# Substitutions in a minibinder against Streptomyces ankyrin

Target, ankyrin from Streptomyces: MSESLYEIHVTVDDPDVARLRAWASGAGLKLTVIELARGRMPVQPMLTLDAGSYDAARARAREVTAGLRAAGFAPVRVKVESAPWAPEVPDGPCGDGRYFEHHVKLRVDGDAGLGELAALVAPFGAHLSRNARREGERFVTQRCRGVDAAGARAALEKLLRALEGWPVLSVEREFVLDDSDESVDEGWIA

Starting minibinder: MRYVQRWGEKTFTKKEYVKLLKEAIADPENSEFPLEDLKIFLAVAKKAPEIIHLETGYLEKVP

Structure prediction before any mutation:
């Protein structure tokens, strides 16, 4: 029996990263700093935690968000993710804002061709990012909306075929149950 | 033996990871992972470099 089907990501807006890292360490939380090629938040510090149930994941997300605010940080996005085969994943196409997410890690030498890579993957519903601590690697993150698990798998296979010109280092599949992008403060806790 | 998903980071040698995926594929009734997903992961892993770093979730073999 799986003990941890759910993962929570909490993104913090424009923090002092050293202070956030110390806070996260003291709270027993993992911190990852994600960099996007372009965008309004090009540097996204993200706390990661897991939970054994969807209700527990939501409760932990609220607790961590409250702790961050009490410490003077600005949590701006909360995502709750599961394995794509978790019980909450619908059997059919999902039209309610939830989506499958795939992470394809590539080896990329230098910065040459990143614009072309970004343009290549965009038609597949994907964008580029990287873990700030891992040089020479880029994520292609694909979001699949309005499909079921098999449809998302087919979309991943098409993306992988389009990426045959790059060394693919790994692939991971997830389902996004909650994404509070615009409603972090309004969608949590009564 | 069962094959379950864990969250977090895990580093494998290519040899270890390919072996683990093949074992899970050969025993689908004891795997949390759908067989078709395991086949995709295996196809990618076979072409990967000698060290594989998973950053989100990973397959673990448990008693």
């Amino acid at each position: 029996m799986s003990e941890s089907l759910y993962e929570i990501h909490v993104t913090v807006d424009d923090p002092d990263v050293a202070r956030l890292r110390a806070w996260a360490s003291g709270a027993g939380l993992k911190l990852t700093v994600i960099e996007l090629a372009r965008g309004r938040m090009p540097v996204q510090p993200m706390l990661t935690l897991d939970a054994g149930s969807y209700d527990a994941a939501r409760a932990r997300a609220r607790e961590v968000t409250a702790g961050l605010r009490a410490a003077g940080f600005a949590p701006v996005r909360v995502k709750v993710e599961s394995a794509p085969w978790a019980p909450e994943v619908p059997d059919g196409p999902c039209g309610d804002g939830r989506y499958f997410e795939h992470h394809v890690k590539l080896r990329v030498d230098g910065d040459a061709g990143l614009g072309e890579l970004a343009a290549l993957v965009a038609p597949f519903g994907a964008h580029l990012s990287r873990n700030a601590r891992r040089e020479g690697e880029r994520f292609v993150t694909q979001r699949c909306r309005g499909v079921d698990a098999a449809g998302a798998r087919a979309a991943l296979e098409k993306l992988l075929r389009a990426l045959e010109g790059w060394p693919v280092l790994s692939v991971e599949r997830e389902f996004v149950l909650d994404d509070s992008d615009e409603s972090v403060d309004e969608g949590w806790i009564a | 033996m069962r094959y379950v998903q864990r969250w977090g980071e895990k580093t494998f040698t290519k040899k270890e990871y390919v072996k683990l995926l093949k074992e899970a594929i050969a025993d689908p009734e004891n795997s949390e992972f759908p067989l078709e997903d395991l086949k995709i992961f295996l196809a990618v892993a076979k072409k990967a470099p000698e060290i594989i770093h998973l950053e989100t979730g990973y397959l673990e073999k448990v008693p």

Every structure and outcome here is a computed prediction, with nothing measured in a lab.

## The second helix and third strand

Predicted binding under E36T is severely impaired relative to the starting design, which remains the reference. In the binder's second helix, Glu36 rests against target Arg153. Thr36 hydrogen-bonds to that arginine instead, while binder Trp7 loses its bond to the backbone of target Ser4. A longer, acidic side chain may suit this basic neighbour better.

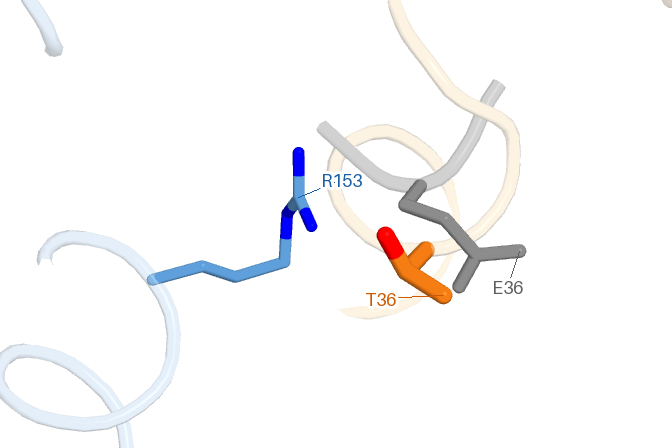
E36T beside target Arg153, with the old side chain gray, the new one orange and target residues blue. Dashes in these pictures mark polar contacts in a single prediction; only those that persist from model to model count as bonds in the text.

Owing to V44H, the modelled complex weakens sharply. Val44, further along the same helix, sits against target Leu160, Ser170 and Val171. The variant cannot be placed reliably, so a poor fit of the bulky, rigid ring is only an inference.

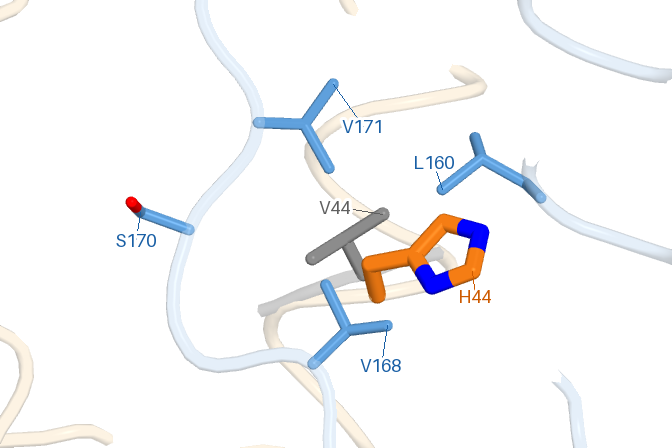
V44H with target Leu160, Val168, Ser170 and Val171.

The H53F variant is predicted to perform far worse than the reference. His53, in the binder's third strand, lies against target Arg134 and hydrogen-bonds through its backbone to target Lys105. Phenylalanine lacks histidine's polar ring nitrogens, but the binding geometry becomes too uncertain to show whether that is the cause.

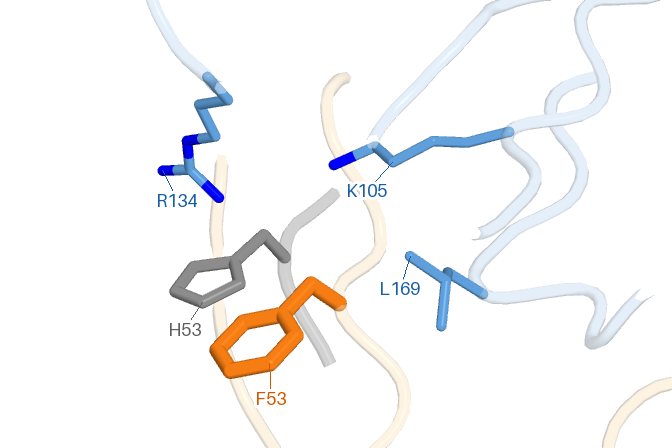
H53F with target Lys105, Arg134 and Leu169.

## The first strand

Variant W7N gives a large loss in predicted affinity. Binder Trp7 spreads across target Ser4, Leu5, Tyr6, Glu7, Ser82 and Glu174, and hydrogen-bonds to the backbone of the first two. No dependable pose emerges with asparagine, which is probably too small and polar to cover this surface.

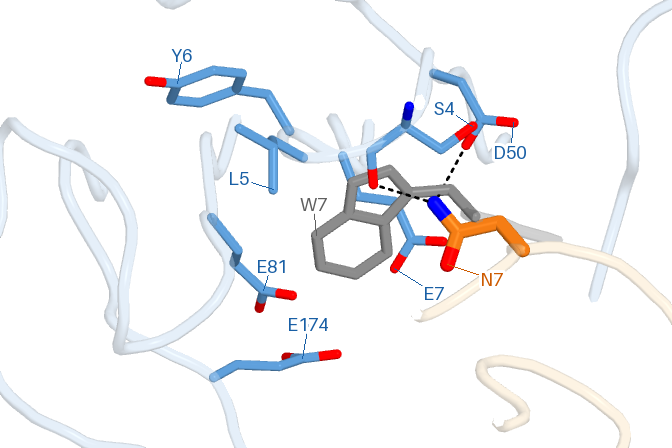
W7N with target Ser4 to Glu7, Asp50, Glu81 and Glu174.

Predicted binding under Q5E is preserved. Like Gln5, binder Glu5 leans on target Trp85, and it adds a hydrogen bond there. Binder Phe41 also reaches Trp85, but contacts with target Tyr6, Asn131 and Arg134 drop away. Gains and losses may cancel, and the reference is unchanged.

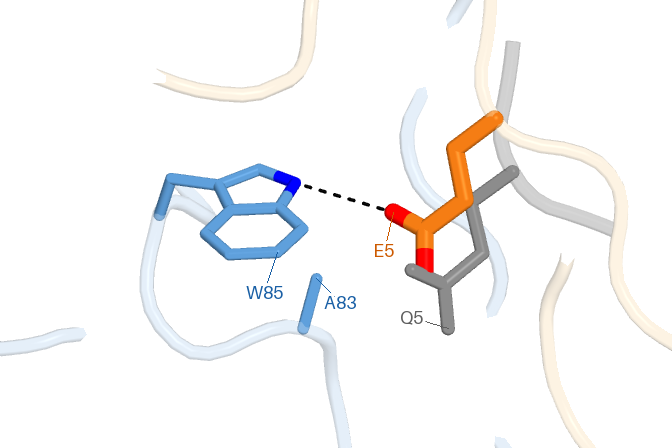
Q5E with target Ala83 and Trp85.

## In and around the third strand

Owing to T56H, the modelled complex strengthens, and this variant becomes the reference. Binder loop residue Thr56 hydrogen-bonds to target Glu172 and Glu174. His56 keeps the backbone and side-chain bonds to Glu172, still touches Glu174, and extends to target His103 and Phe139. Binder Trp7 also gains target Glu81. The imidazole ring plausibly helps by adding aromatic packing while remaining a hydrogen-bond partner.

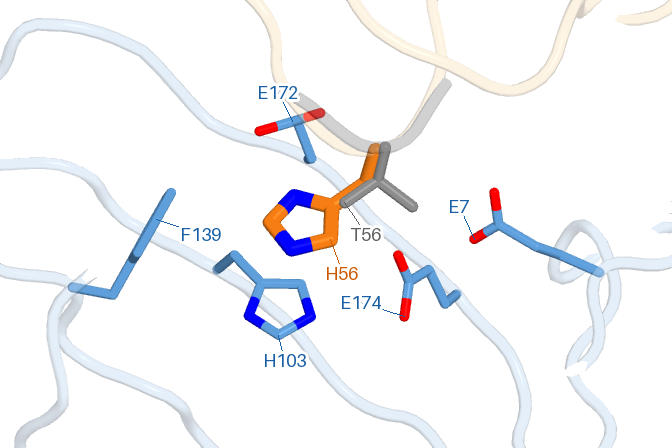
T56H with target Glu7, His103, Phe139, Glu172 and Glu174.

The A48G variant is predicted to outperform the reference and is carried forward. Binder loop residue Ala48 only grazes target Val168 and Leu169, and Gly48 grazes Val168 alone. Elsewhere, binder Asp37 gains contact with target Trp85, binder Glu32 loses its backbone bond to it, and contacts with target Glu3 and Glu81 lapse. These shifts do not explain the gain, though glycine may let the loop bend more easily.

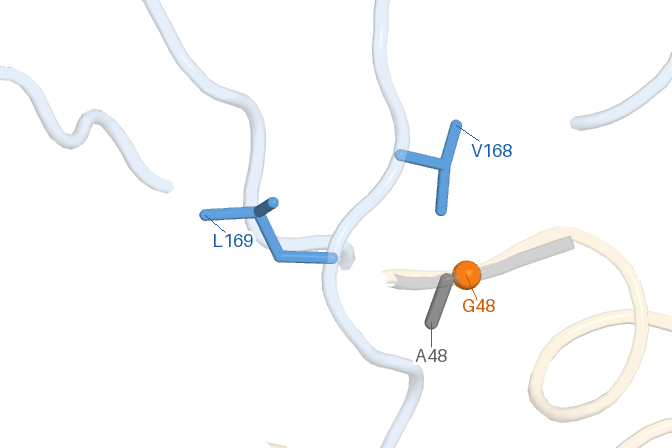
A48G with target Val168 and Leu169.

Variant I40E+H53G brings a steep loss in predicted affinity. In the binder's second helix, Ile40 lies against target Arg153 and Glu157. Glu40 touches target Leu160 instead and puts a negative charge near Glu157. Binder Gly53 keeps the backbone bond to target Lys105 but has no side chain for target Arg134. Binder Glu9 also loses its salt bridge to target Lys30. Repulsion and lost packing could both contribute, and the pair does not separate them.

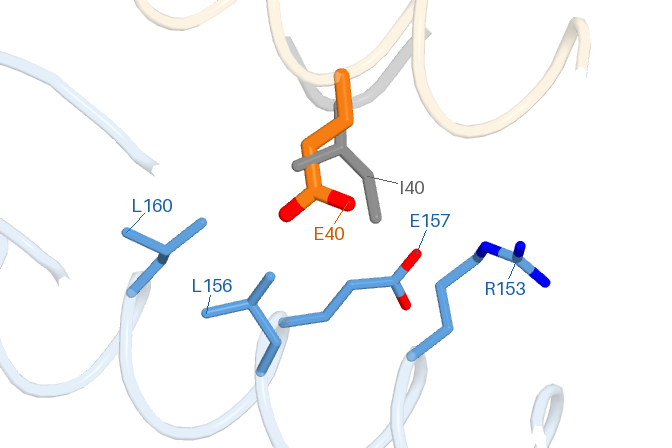
I40E with target Arg153, Leu156, Glu157 and Leu160.

Predicted binding under P49Q is strongly impaired. Pro49, in the loop before the binder's third strand, rests on target Leu169. The variant has no trustworthy placement. Proline's ring may supply both a nonpolar contact and a backbone constraint that glutamine cannot.

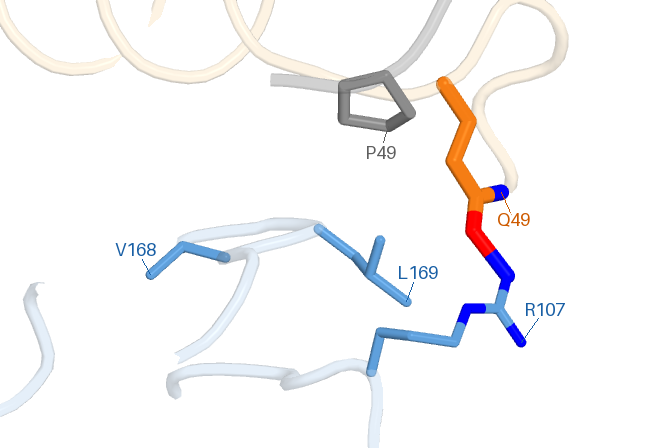
P49Q with target Arg107, Val168 and Leu169.

## Along the target strand bearing Glu172

Owing to W7F+G57N, the modelled complex strengthens, and both substitutions join the reference. Binder Phe7 covers the same target residues as tryptophan, plus Glu81, with a backbone bond to Ser4 but no bond to Leu5. In the binder's fourth strand, Gly57 offers only a backbone bond to target Glu172. Asn57 instead lies against Glu172 and hydrogen-bonds to target Glu174 and the Arg173 backbone. Binder Gln5 also bonds to that backbone and meets target Ala83 and Trp85. The richer polar network may help, but neither substitution can be credited alone.

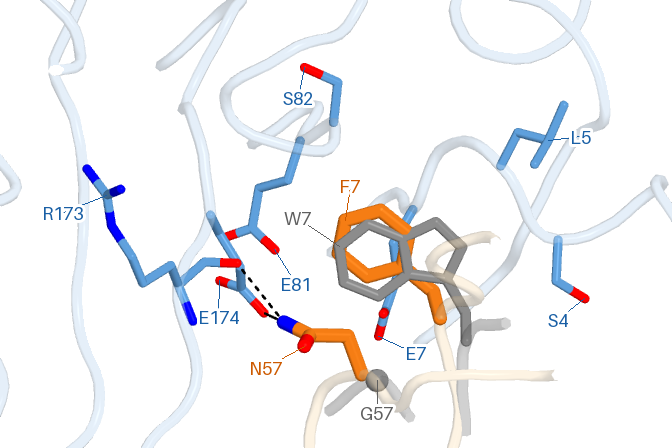
W7F+G57N with target Ser4, Leu5, Glu7, Glu81, Ser82, Arg173 and Glu174.

The E55R variant is predicted to fare far worse than the reference. Binder loop residue Glu55 forms salt bridges with target Lys105 and Arg134, hydrogen-bonds to Asn131 and touches Phe139. Arg55 loses all of these, keeping only the backbone bond to target Glu172. Despite nearby target Glu137, this patch appears to need a negative partner.

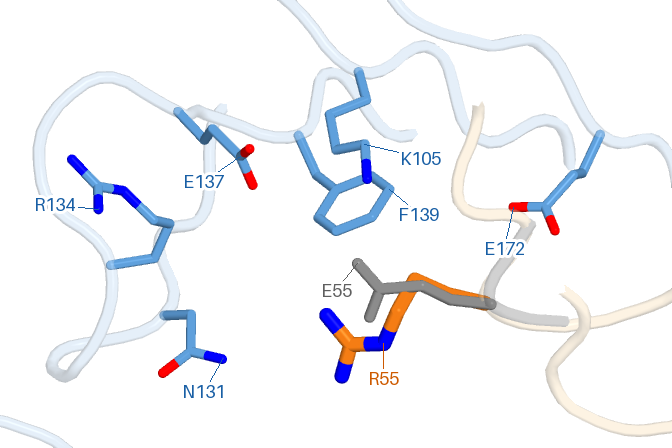
E55R with target Lys105, Asn131, Arg134, Glu137, Phe139 and Glu172.

Variant V44E leaves predicted affinity about level and is not adopted. Binder Glu44 retains valine's contacts with target Leu160 and Val171, though not Ser170. Glutamate's flexible carbon stem may stand in for valine, which suggests that histidine's difficulty here is shape more than polarity.

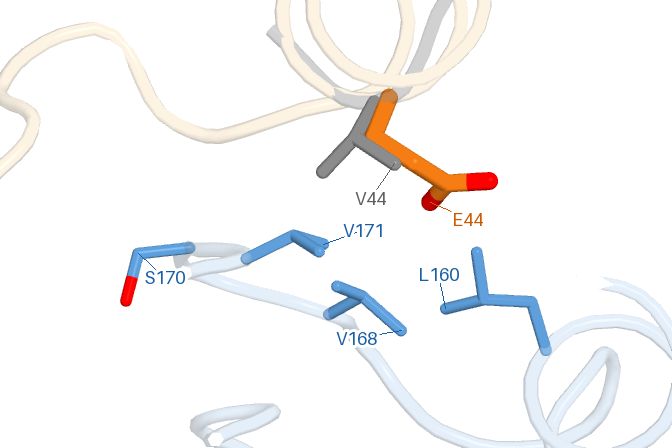
V44E with target Leu160, Val168, Ser170 and Val171.

Predicted binding under D37E+I52S is impaired. Asp37, in the binder's second helix, forms salt bridges with target Arg153 and Arg173 and nestles against Trp85 and Arg173. The longer Glu37 keeps both bridges, but its packing moves to Arg153. In the third strand, binder Ile52 just brushes target Leu169 and Ser170, and Ser52 brushes only Leu169. The cost could lie in the shifted packing or in losing a strand-favoring isoleucine.

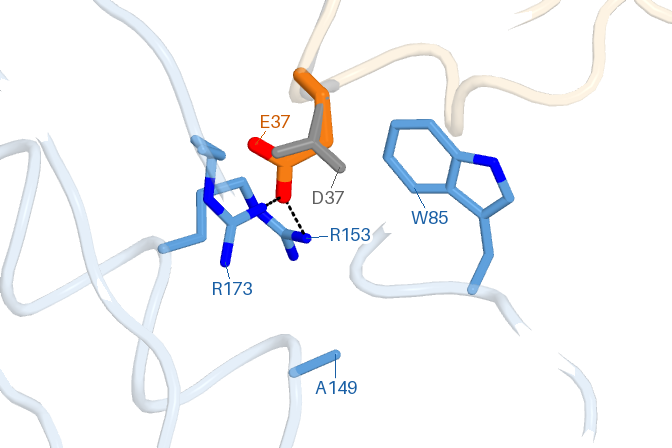
D37E with target Trp85, Ala149, Arg153 and Arg173.

With L54K, the modelled complex holds about as well as before, and the reference stands. Leu54, in the binder's third strand, lies against target Glu172. Lys54 keeps that contact and adds a salt bridge to it and a hydrogen bond to the target Val171 backbone, while binder Glu55 loses packing against target Lys105. The cost of stripping water from the charges may offset the new bonds.

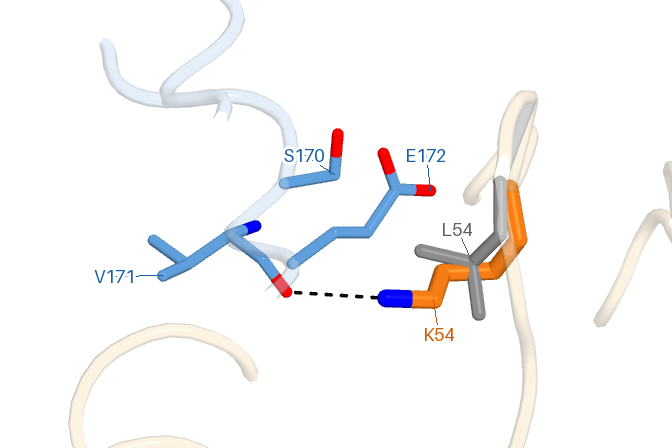
L54K with target Ser170, Val171 and Glu172.

## The first strand and the aromatic contacts

Variant R6P shows a large drop in predicted affinity. Binder Arg6 only skims target Ser2, Glu3 and Ser4, yet proline leaves the binder without a reliable position. Proline lacks a backbone NH and fits strands poorly, so it may distort the strand that presents Phe7.

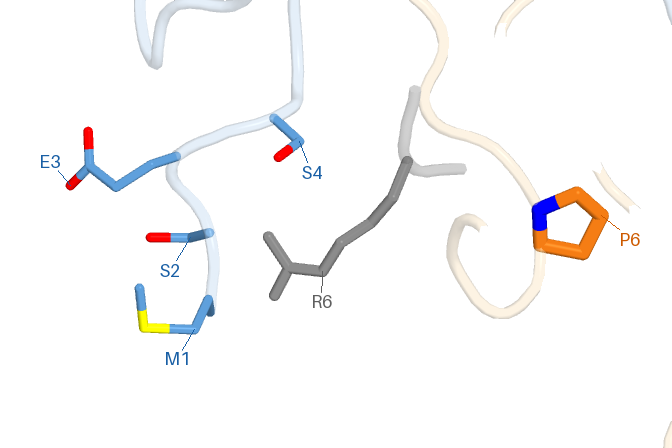
R6P laid onto the earlier design's pose, with target Met1, Ser2, Glu3 and Ser4.

Predicted binding under F7R+F41W is impaired. Binder Arg7 forms salt bridges with target Glu7 and Glu174, but phenylalanine's broad packing shrinks to Leu5 and Glu7, and the backbone bond to Ser4 disappears. In the binder's second helix, Trp41 keeps Phe41's contacts with target Val171 and Arg173 and adds Leu156. Lost aromatic coverage at position 7 would agree with W7N, although Trp41 may share responsibility.

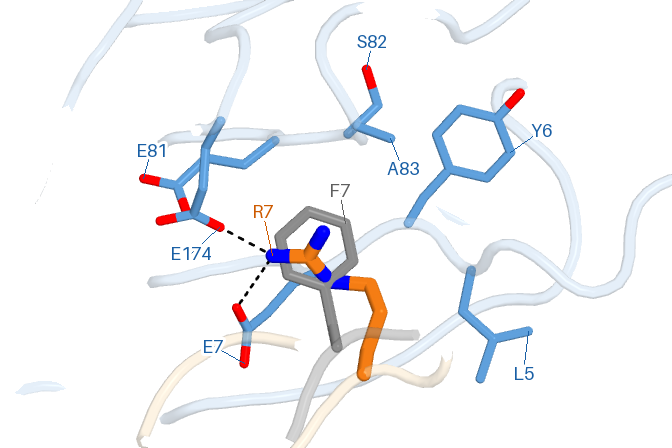
F7R with target Leu5, Tyr6, Glu7, Glu81, Ser82, Ala83 and Glu174.

Owing to H56F, the modelled complex weakens. Binder Phe56 keeps histidine's packing against target His103, Phe139 and Glu172 and adds Glu174, but only its backbone can bond to Glu172. Binder Gln5 and Phe7 also lose their bonds to the target backbone. A ring alone seems insufficient, and histidine probably benefits from combining it with a polar contact.

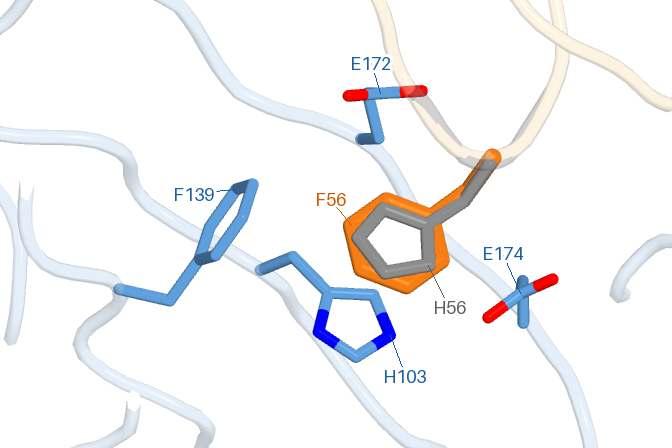
H56F with target His103, Phe139, Glu172 and Glu174.

## The whole interface

The best design carries W7F+A48G+T56H+G57N. It has a confidently modelled interface and is predicted to bind far better than the start.

Its sequence: MRYVQRFGEKTFTKKEYVKLLKEAIADPENSEFPLEDLKIFLAVAKKGPEIIHLEHNYLEKVP

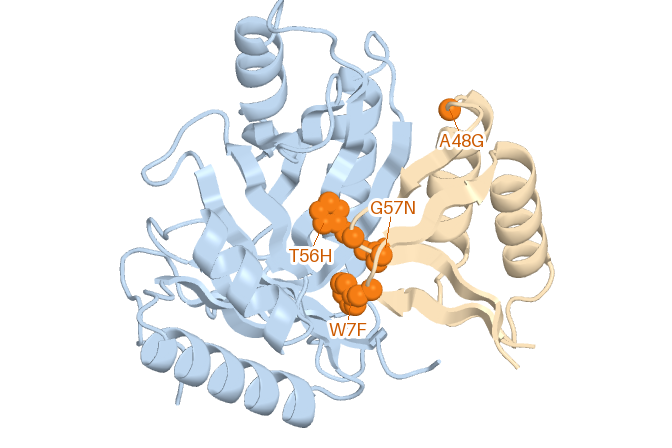
The final complex, with the target pale blue, the binder pale orange and side chains that differ from the start as orange spheres.

The predictions favor an aromatic side chain at binder position 7, spread over target Ser4 to Glu7, and a polar segment along target Glu172 to Glu174. In that segment, binder Glu55 pairs with target Lys105 and Arg134, and His56 offers both a ring and a hydrogen bond. Binder Asn57 adds further bonds, though it is favored only as tested, alongside Phe7.

On the binder's second helix, the favored set is acidic Glu36 and Asp37 toward the target's arginines, with nonpolar Ile40 and Phe41. Evidence for the last three comes only from paired substitutions. Beyond the helix, the predictions prefer Gly48, Pro49 and His53. Glutamate at binder position 5 or 44 and lysine at 54 are tolerated without a predicted gain.

The predictions argue against a positive charge at binder position 55, a small polar residue at 7, threonine at 36, a bulky ring at 44, phenylalanine in place of His53 or His56, and proline at 6 in the first strand.